Student: The target is the glycine cleavage system H protein from Clostridiales Family XVII. Incertae Sedis.

Its sequence is: MATVSECNIPEDRYYWIDKHVWARRLAGDEIEVGITDPAQALAGKILVCRIKKVGRELKRGASAATLESGKWVGGVSTPVAGVISQINEAAENDPESLNRDPYGTWLFRLHASSPDEDLALLVTGADAVSLYQQKILQDGISCHHS

The starting minibinder is: DYQLNFDELSPSERLFARAFYAQARALRARGASKEEKRELARFFKREARAAKGGLPALGFEVTDPFDPKRLLKGFFGYLAFYTDDDDDELFSV

Modelled complex:
């Protein structure tokens, strides 16, 4: 039996649980995006992080970044539509920071075209924690830190 | 869109995927041209069609379940991402 142990799901983020991404609203229409603690656990040691260029316009669900590990290759889906306004080069230069601190290691920021509408499709707060814990248990995810 | 967990693949699918990503990473590392990436995509499209019956071009024999369609979609998404090219038709399965 797989048991969720010690995956952190902060209540102050919006989550697209099935894609394992978080969003946080900044000042204005800026939305900050990263991967979750379950995502980094599933990926294992992240070796490559590459983010699309500032100025790219993305639809919700489009890949804004690529992550690679020994057992995982995949795109990071943006949970909101918008134009990339900033990328985190520190994450590209030190991809393992995504494993160490997924909630502090943002990947990209967007000028969101419809932030209220897109954030309404996500879950947040105590409800997000409860739903994500169910997903973690169902999929047998273990974060193994602390 | 394009996500792949190697642990979920059959042995033949894993060999196929690892062959692609090794070559794709080598192309990326040397700054390969868009045409070189297209040629890699075409090569793996041909190999996927030929893999029924274990054709020897990649040096593996297919004896287990092998469904390359999902893999090729992932391969082409990866190449498109690193090509900075919005023309998905060129890399579609």
């Amino acid at each position: 039996m797989a048991t969720v142990s010690e995956c952190n799901i902060p209540e102050d983020r919006y989550y697209w649980i099935d894609k394992h991404v978080w969003a946080r609203r900044l000042a204005g229409d800026e939305i900050e995006v990263g991967i979750t603690d379950p995502a980094q656990a599933l990926a294992g040691k992240i070796l490559v992080c590459r983010i699309k260029k500032v100025g790219r316009e993305l639809k919700r669900g489009a890949s804004a970044a690529t992550l690679e590990s020994g057992k995982w290759v995949g795109g990071v889906s943006t949970p909101v539509a918008g134009v990339i306004s900033q990328i985190n080069e520190a994450a590209e230069n030190d991809p393992e920071s995504l494993n160490r601190d997924p909630y502090g290691t943002w990947l990209f920021r967007l000028h969101a075209s419809s932030p209220d509408e897109d954030l309404a499709l996500l879950v947040t707060g105590a409800d997000a924690v409860s739903l994500y814990q169910q997903k973690i248990l169902q999929d047998g995810i273990s974060c193994h830190h602390s | 869109d394009y996500q792949l967990n190697f642990d979920e693949l059959s042995p033949s699918e894993r060999l196929f995927a690892r062959a692609f990503y090794a070559q794709a990473r080598a192309l990326r590392a040397r700054g390969a041209s868009k045409e070189e990436k297209r040629e890699l995509a075409r090569f793996f499209k041909r190999e996927a069609r030929a893999a029924k019956g274990g054709l020897p071009a990649l040096g593996f024999e297919v004896t287990d379940p092998f469904d390359p369609k999902r893999l090729l979609k992932g391969f082409f998404g990866y190449l498109a991402f690193y090509t900075d090219d919005d023309d998905d038709e060129l890399f579609s399965v």

Tutor: Every structure and binding outcome here is a computational estimate, and none has been measured.

Student: Do the binder changes Q3->L, N5->G and D86->Y cost us anything in binding?

Tutor: Yes, predicted binding falls sharply, so we keep the starting design. There, Q3 hydrogen-bonds to the backbone of target G75, Q3 and N5 rest against target W72, and D86 forms a salt bridge with target R56. Leucine has no polar tip, glycine no side chain and tyrosine no charge. The candidate cannot be placed reliably on the target, and any of these changes could be responsible.

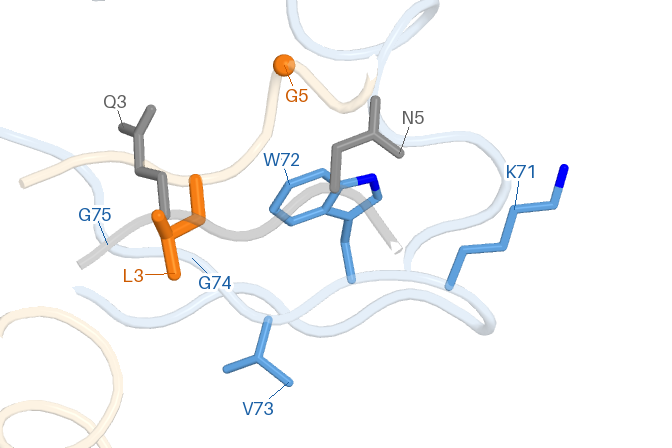
Q3->L and N5->G near target K71, W72, V73, G74 and G75, with old side chains gray, new ones orange and target residues blue. These views use one predicted model apiece and draw its polar contacts as dashes; some don't hold up in repeat predictions, and the text doesn't count them.

Student: Predict the consequence of D7->E for target engagement.

Tutor: Probably no change in engagement, and D7 stays. Aspartate only grazes target K71. The longer glutamate keeps the negative charge and lies against that lysine, but the added contact brings no evident benefit.

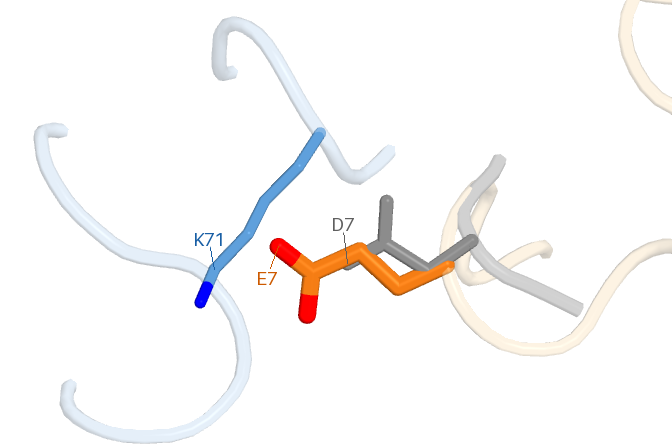
D7->E beside target K71.

Student: Does L15->A make this binder stickier to the target?

Tutor: Yes, it is predicted to be stickier and becomes the best design so far. Position 15 is in the binder's first helix, where neither residue keeps contact with the target, so the contacts don't explain the gain.

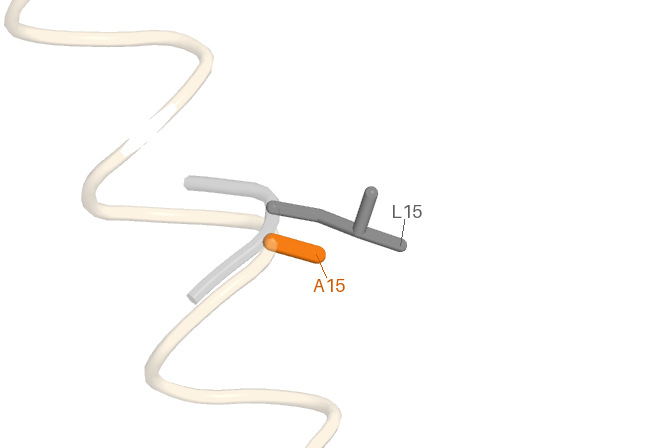
L15->A, with no target residue close enough to draw.

Student: Do L4->Y, N5->Y and R18->H cost us any binding?

Tutor: Yes, a great deal in the prediction, and they are dropped. In the binder's opening loop, L4 makes a backbone hydrogen bond with target V73 and N5 touches target W72, while R18 in the first helix brushes target G70. Two bulky rings might disturb that loop, but the candidate has no dependable bound arrangement to inspect.

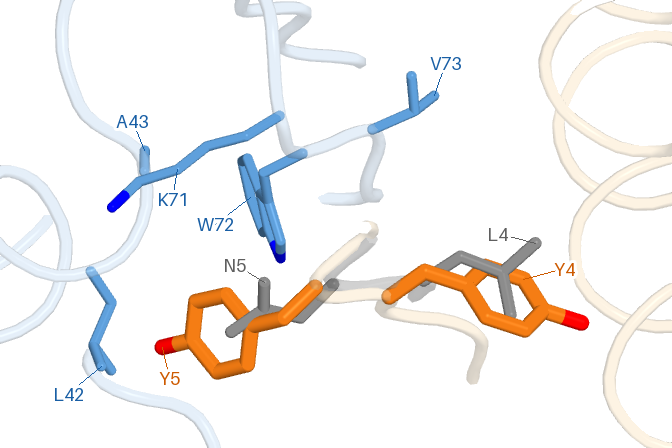
L4->Y and N5->Y near target L42, A43, K71, W72 and V73.

Student: What do you predict for Y2->F with D7->E?

Tutor: Probably the same engagement, so neither is kept. F2 gives up tyrosine's hydrogen bond to target T66, but still covers target G74 and G75 and also meets S63. E7 preserves the salt bridge that D7 makes with target K71 in the best design so far. Elsewhere, binder F81 loses touch with target R50.

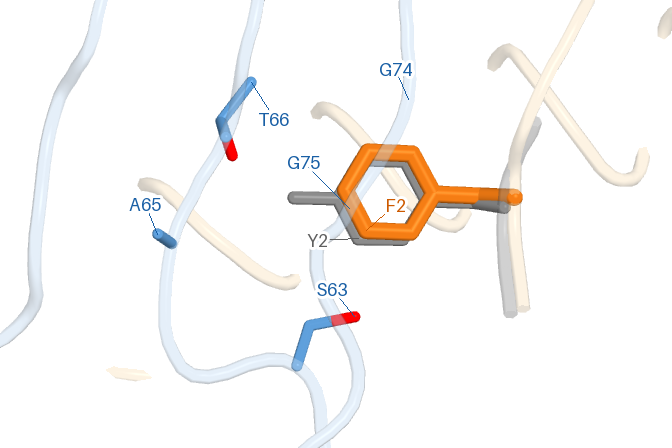
Y2->F among target S63, A65, T66, G74 and G75.

Student: Do Y78->L and Y82->G make the binder stickier?

Tutor: No, it is expected to be far less sticky, and both tyrosines stay. From the third helix, Y78 lies across target T66, E68 and V73 and hydrogen-bonds to E68, while Y82 leans on target R50 and T66. Without them, no convincing complex emerges. Losing so much aromatic surface is a likely cause, though we cannot divide the blame.

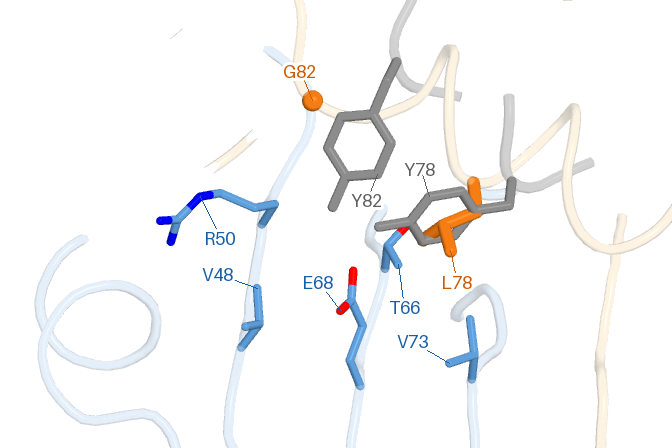
Y78->L and Y82->G facing target V48, R50, T66, E68 and V73.

Student: Is there a binding cost to D1->M, L4->A and F6->G?

Tutor: Yes, a large predicted cost, so they are discarded. D1 only skims the target, but L4 and F6 pair their backbones with target V73 and K71, and F6 also presses against K71. The candidate's placement is uncertain. Alanine and glycine can still make backbone bonds, so lost packing or a floppier loop may be the trouble.

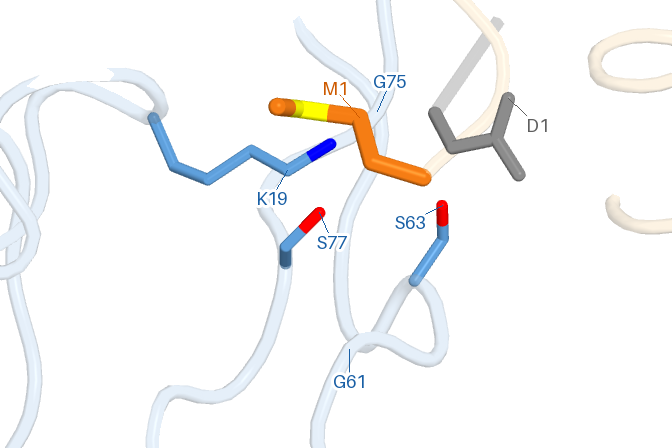
D1->M, overlaid on the earlier design's pose, near target K19, G61, S63, G75 and S77.

Student: Predict the consequence of Y2->F alone.

Tutor: Engagement probably stays level, and we keep Y2. The ring still sits on target G74 and G75, where the lack of side chains lets it approach the backbone. The hydrogen bond to target T66 goes, as does a salt bridge from binder D86 to target K52, so both seem dispensable here.

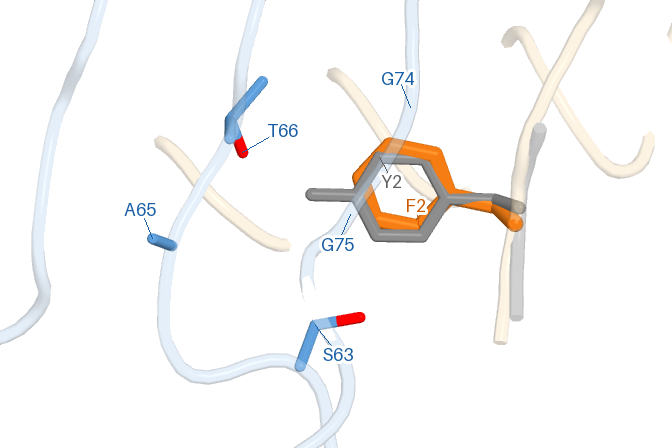
Y2->F beside target S63, A65, T66, G74 and G75.

Student: Is the binder stickier with Y2->N, N5->H, R25->L and R28->M?

Tutor: No, it is modelled as much less sticky, and we leave these behind. R25 and R28, in the first helix, both form salt bridges with target E68, which neutral leucine and methionine cannot do. The ring at binder position 2 also disappears, and the residue touching target W72 is altered. With no trustworthy fit for this candidate, the lost charges are just one plausible cause.

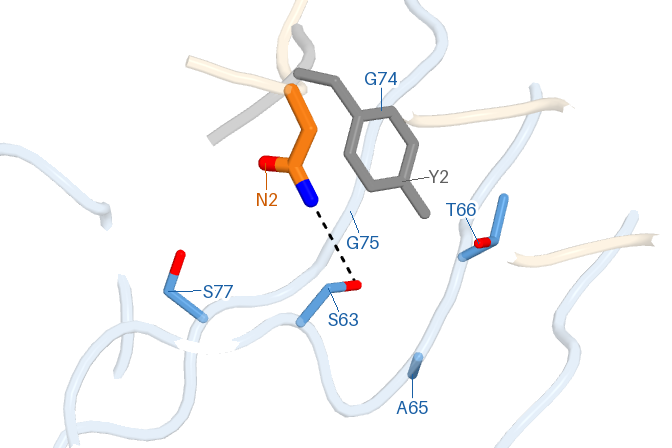
Y2->N near target S63, A65, T66, G74, G75 and S77.

Student: Do Y21->F, E35->A and S92->D cost us anything?

Tutor: No, predicted binding holds, though they aren't carried forward. In the first helix, F21 meets target V73 just as tyrosine does, which suggests the ring is enough for this nonpolar contact. Binder positions 35, in the second helix, and 92, in the tail, have no lasting target contact before or after.

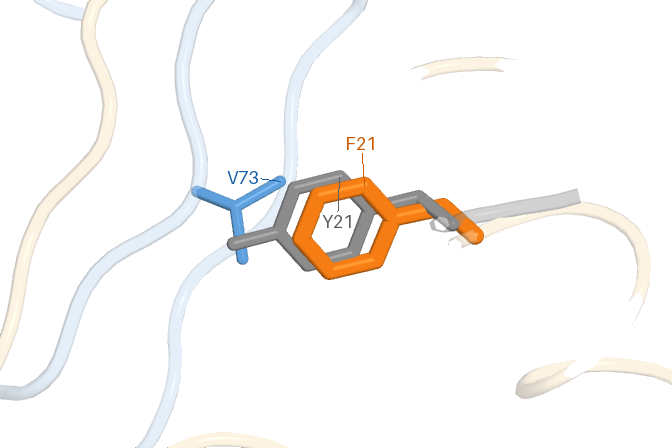
Y21->F next to target V73.

Student: What should Y2->F, L4->I and K52->A in the binder do to engagement?

Tutor: Probably strengthen it, and this candidate is now the best design so far. F2 contacts target S63, G74 and G75 without the bond to T66. I4 keeps the backbone bond to target V73, and binder position 52, in the second helix, has no steady target partner either way. Since Y2->F alone is neutral, the other changes or the combination presumably matter. Isoleucine favors an extended backbone, which might help the pairing, but nothing isolates that effect.

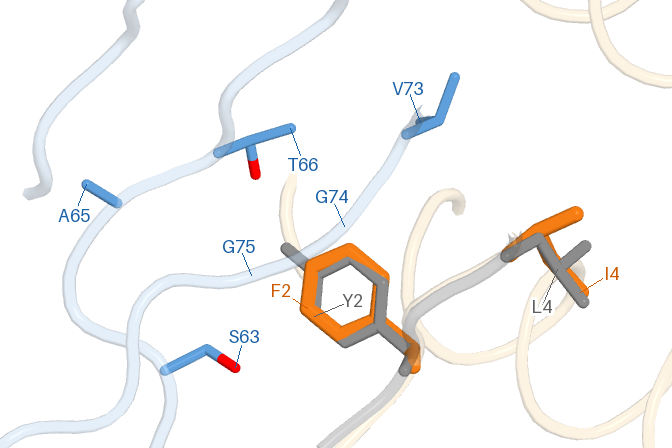
Y2->F and L4->I with target S63, A65, T66, V73, G74 and G75.

Student: Do S10->T, P56->S and A57->S make it stickier?

Tutor: No, less sticky by prediction, so none is adopted. All three are in binder loops, without persistent target contacts in either version. Replacing proline could loosen a loop, but the contacts offer no explanation.

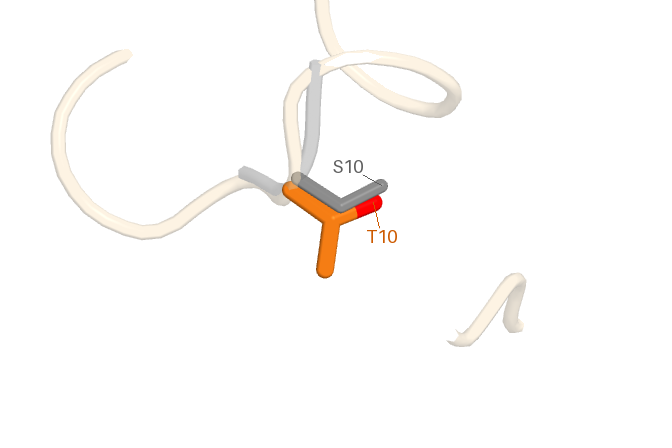
S10->T, with no target residue near enough to show.

Student: Do we give up any binding with Y21->F, R25->E and Y82->F?

Tutor: Yes, computed binding drops steeply, and the candidate is set aside. R25->E replaces a salt-bridge partner of target E68 with a like charge that makes no stable contact. The bridges from binder R28 to target E68 and binder D7 to target K71 vanish too. F21 still touches target V73, while F82 keeps target R50 but loses T66. Charge reversal is a reasonable suspect, though it isn't tested alone.

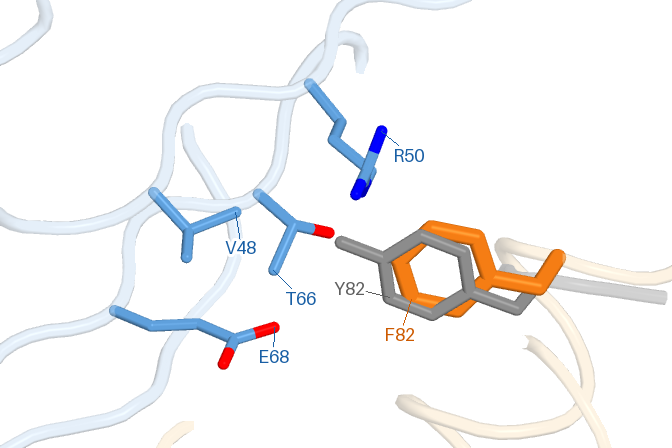
Y82->F near target V48, R50, T66 and E68.

Student: Predict the consequence of D7->G, K37->L, F81->W and D86->E.

Tutor: Probably stronger engagement, and all four enter the best design so far. In the third helix, W81 retains phenylalanine's contacts with target R50, K52 and S63 through T66, and adds I51. Its ring NH donates a hydrogen bond to the backbone of target S63, and its own backbone bonds to target K52. E86 keeps a salt bridge to that lysine, and binder D84 gains one. G7 gives up the bridge to target K71, while L37, in the second helix, stays out of the interface.

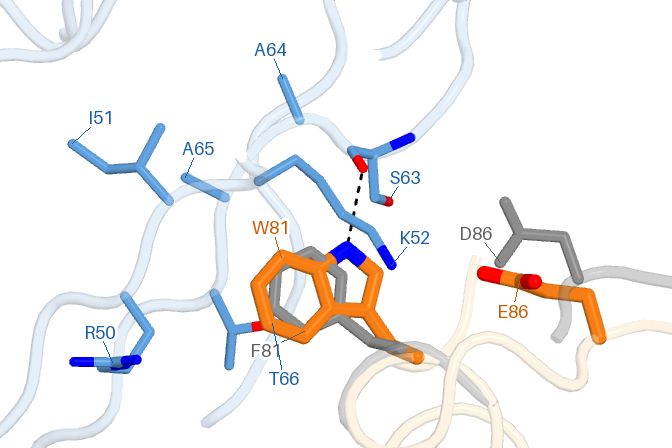
F81->W and D86->E with target R50, I51, K52 and S63 through T66.

Student: Does W81->F alone make the binder stickier?

Tutor: No, it is predicted to be less sticky, so W81 stays. Phenylalanine loses target I51 and both hydrogen bonds, although binder F2 gains a backbone bond to target G75. This single reversal shows that tryptophan contributes, probably through its larger ring and the NH that phenylalanine lacks.

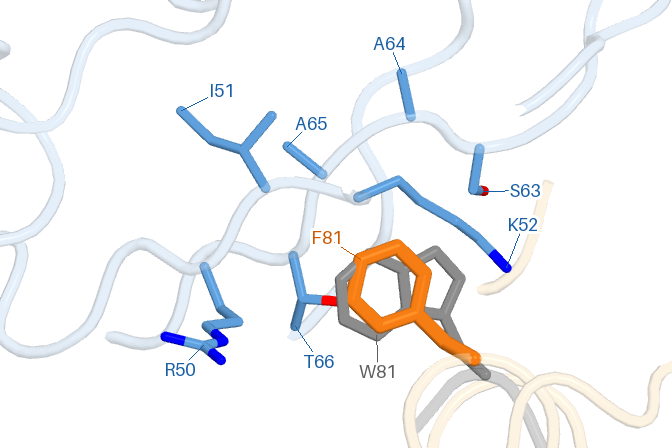
W81->F against target R50, I51, K52 and S63 through T66.

Student: Does N5->D cost us anything in binding?

Tutor: No cost is expected, but no gain either, so N5 remains. Aspartate is about the size of asparagine and rests on target W72 likewise. Binder Q3 loses its hydrogen bond to W72 with little apparent effect.

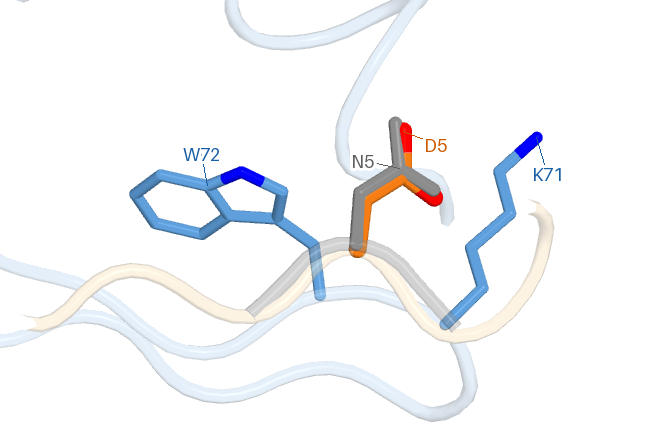
N5->D beside target K71 and W72.

Student: How should R18->E and R25->Y affect engagement?

Tutor: They probably weaken it, and both arginines stay. E18 loses the faint contact with target G70. Y25 cannot form the salt bridge to target E68 and merely grazes target V48. That fits a preference for positive charge at binder position 25, though the change at 18 may share the blame.

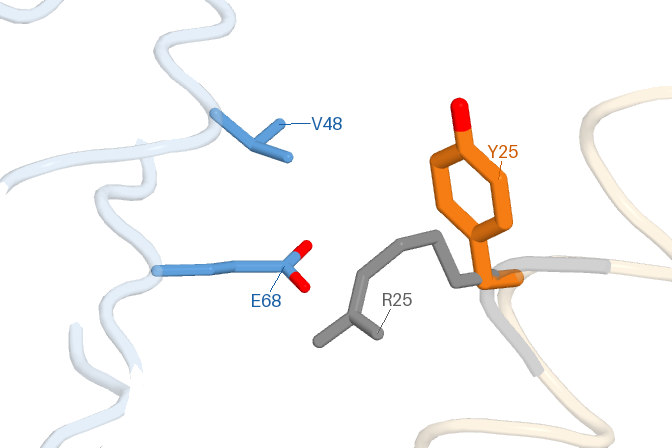
R25->Y near target V48 and E68.

Student: Do F2->Y and N5->W make the binder stickier?

Tutor: Yes, stickier in the prediction, and both are kept. Y2 regains the hydrogen bond to target T66 and touches S63 as well as G74 and G75. W5 keeps the contact with target W72 and reaches target L42. Since tyrosine and phenylalanine fare alike at position 2 earlier, the added nonpolar contact at 5 is an attractive explanation, but the changes arrive together.

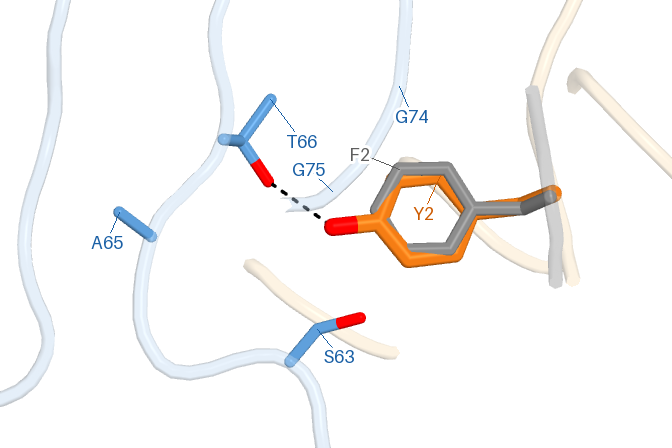
F2->Y among target S63, A65, T66, G74 and G75.

Student: Which design is best overall?

Tutor: That one, with predicted binding far better than at the start. It carries L4->I, N5->W, D7->G, L15->A, K37->L, K52->A, F81->W and D86->E.

Its sequence is: DYQIWFGELSPSERAFARAFYAQARALRARGASKEELRELARFFKREARAAAGGLPALGFEVTDPFDPKRLLKGFFGYLAWYTDDEDDELFSV

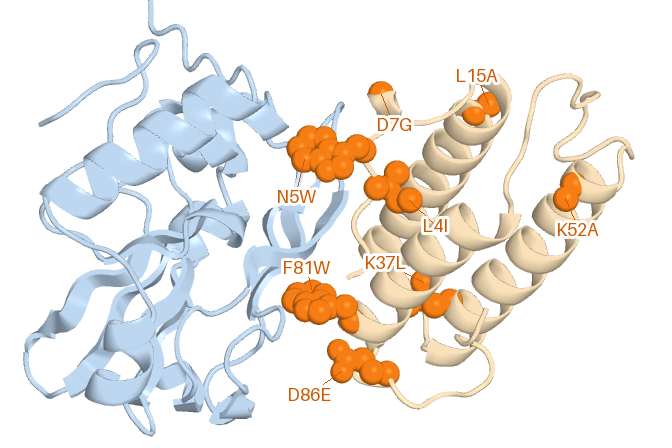
The whole final complex, with the target pale blue, the binder pale orange and side chains that differ from the start as orange spheres.

Student: So what does this target want from a binder?

Tutor: The predictions favor an opening loop whose positions 4 and 6 pair with the backbone of target V73 and K71, here using isoleucine and phenylalanine. Around them go tyrosine or phenylalanine at 2, over the target's glycines, and perhaps tryptophan at 5, against target L42 and W72. In the third helix, tryptophan at 81 has the most direct support, while Y78 and Y82 cover the area around target T66. The first helix supplies a ring at 21 for target V73 and arginines at 25 and 28 for target E68, and the tail's acidic D84 meets target K52 and R56.

The predictions argue against stripping large side chains from the opening loop or from 78 and 82, and against removing the positive charge facing target E68. Those warnings come from grouped changes, so they apply more firmly to each group than to any one residue.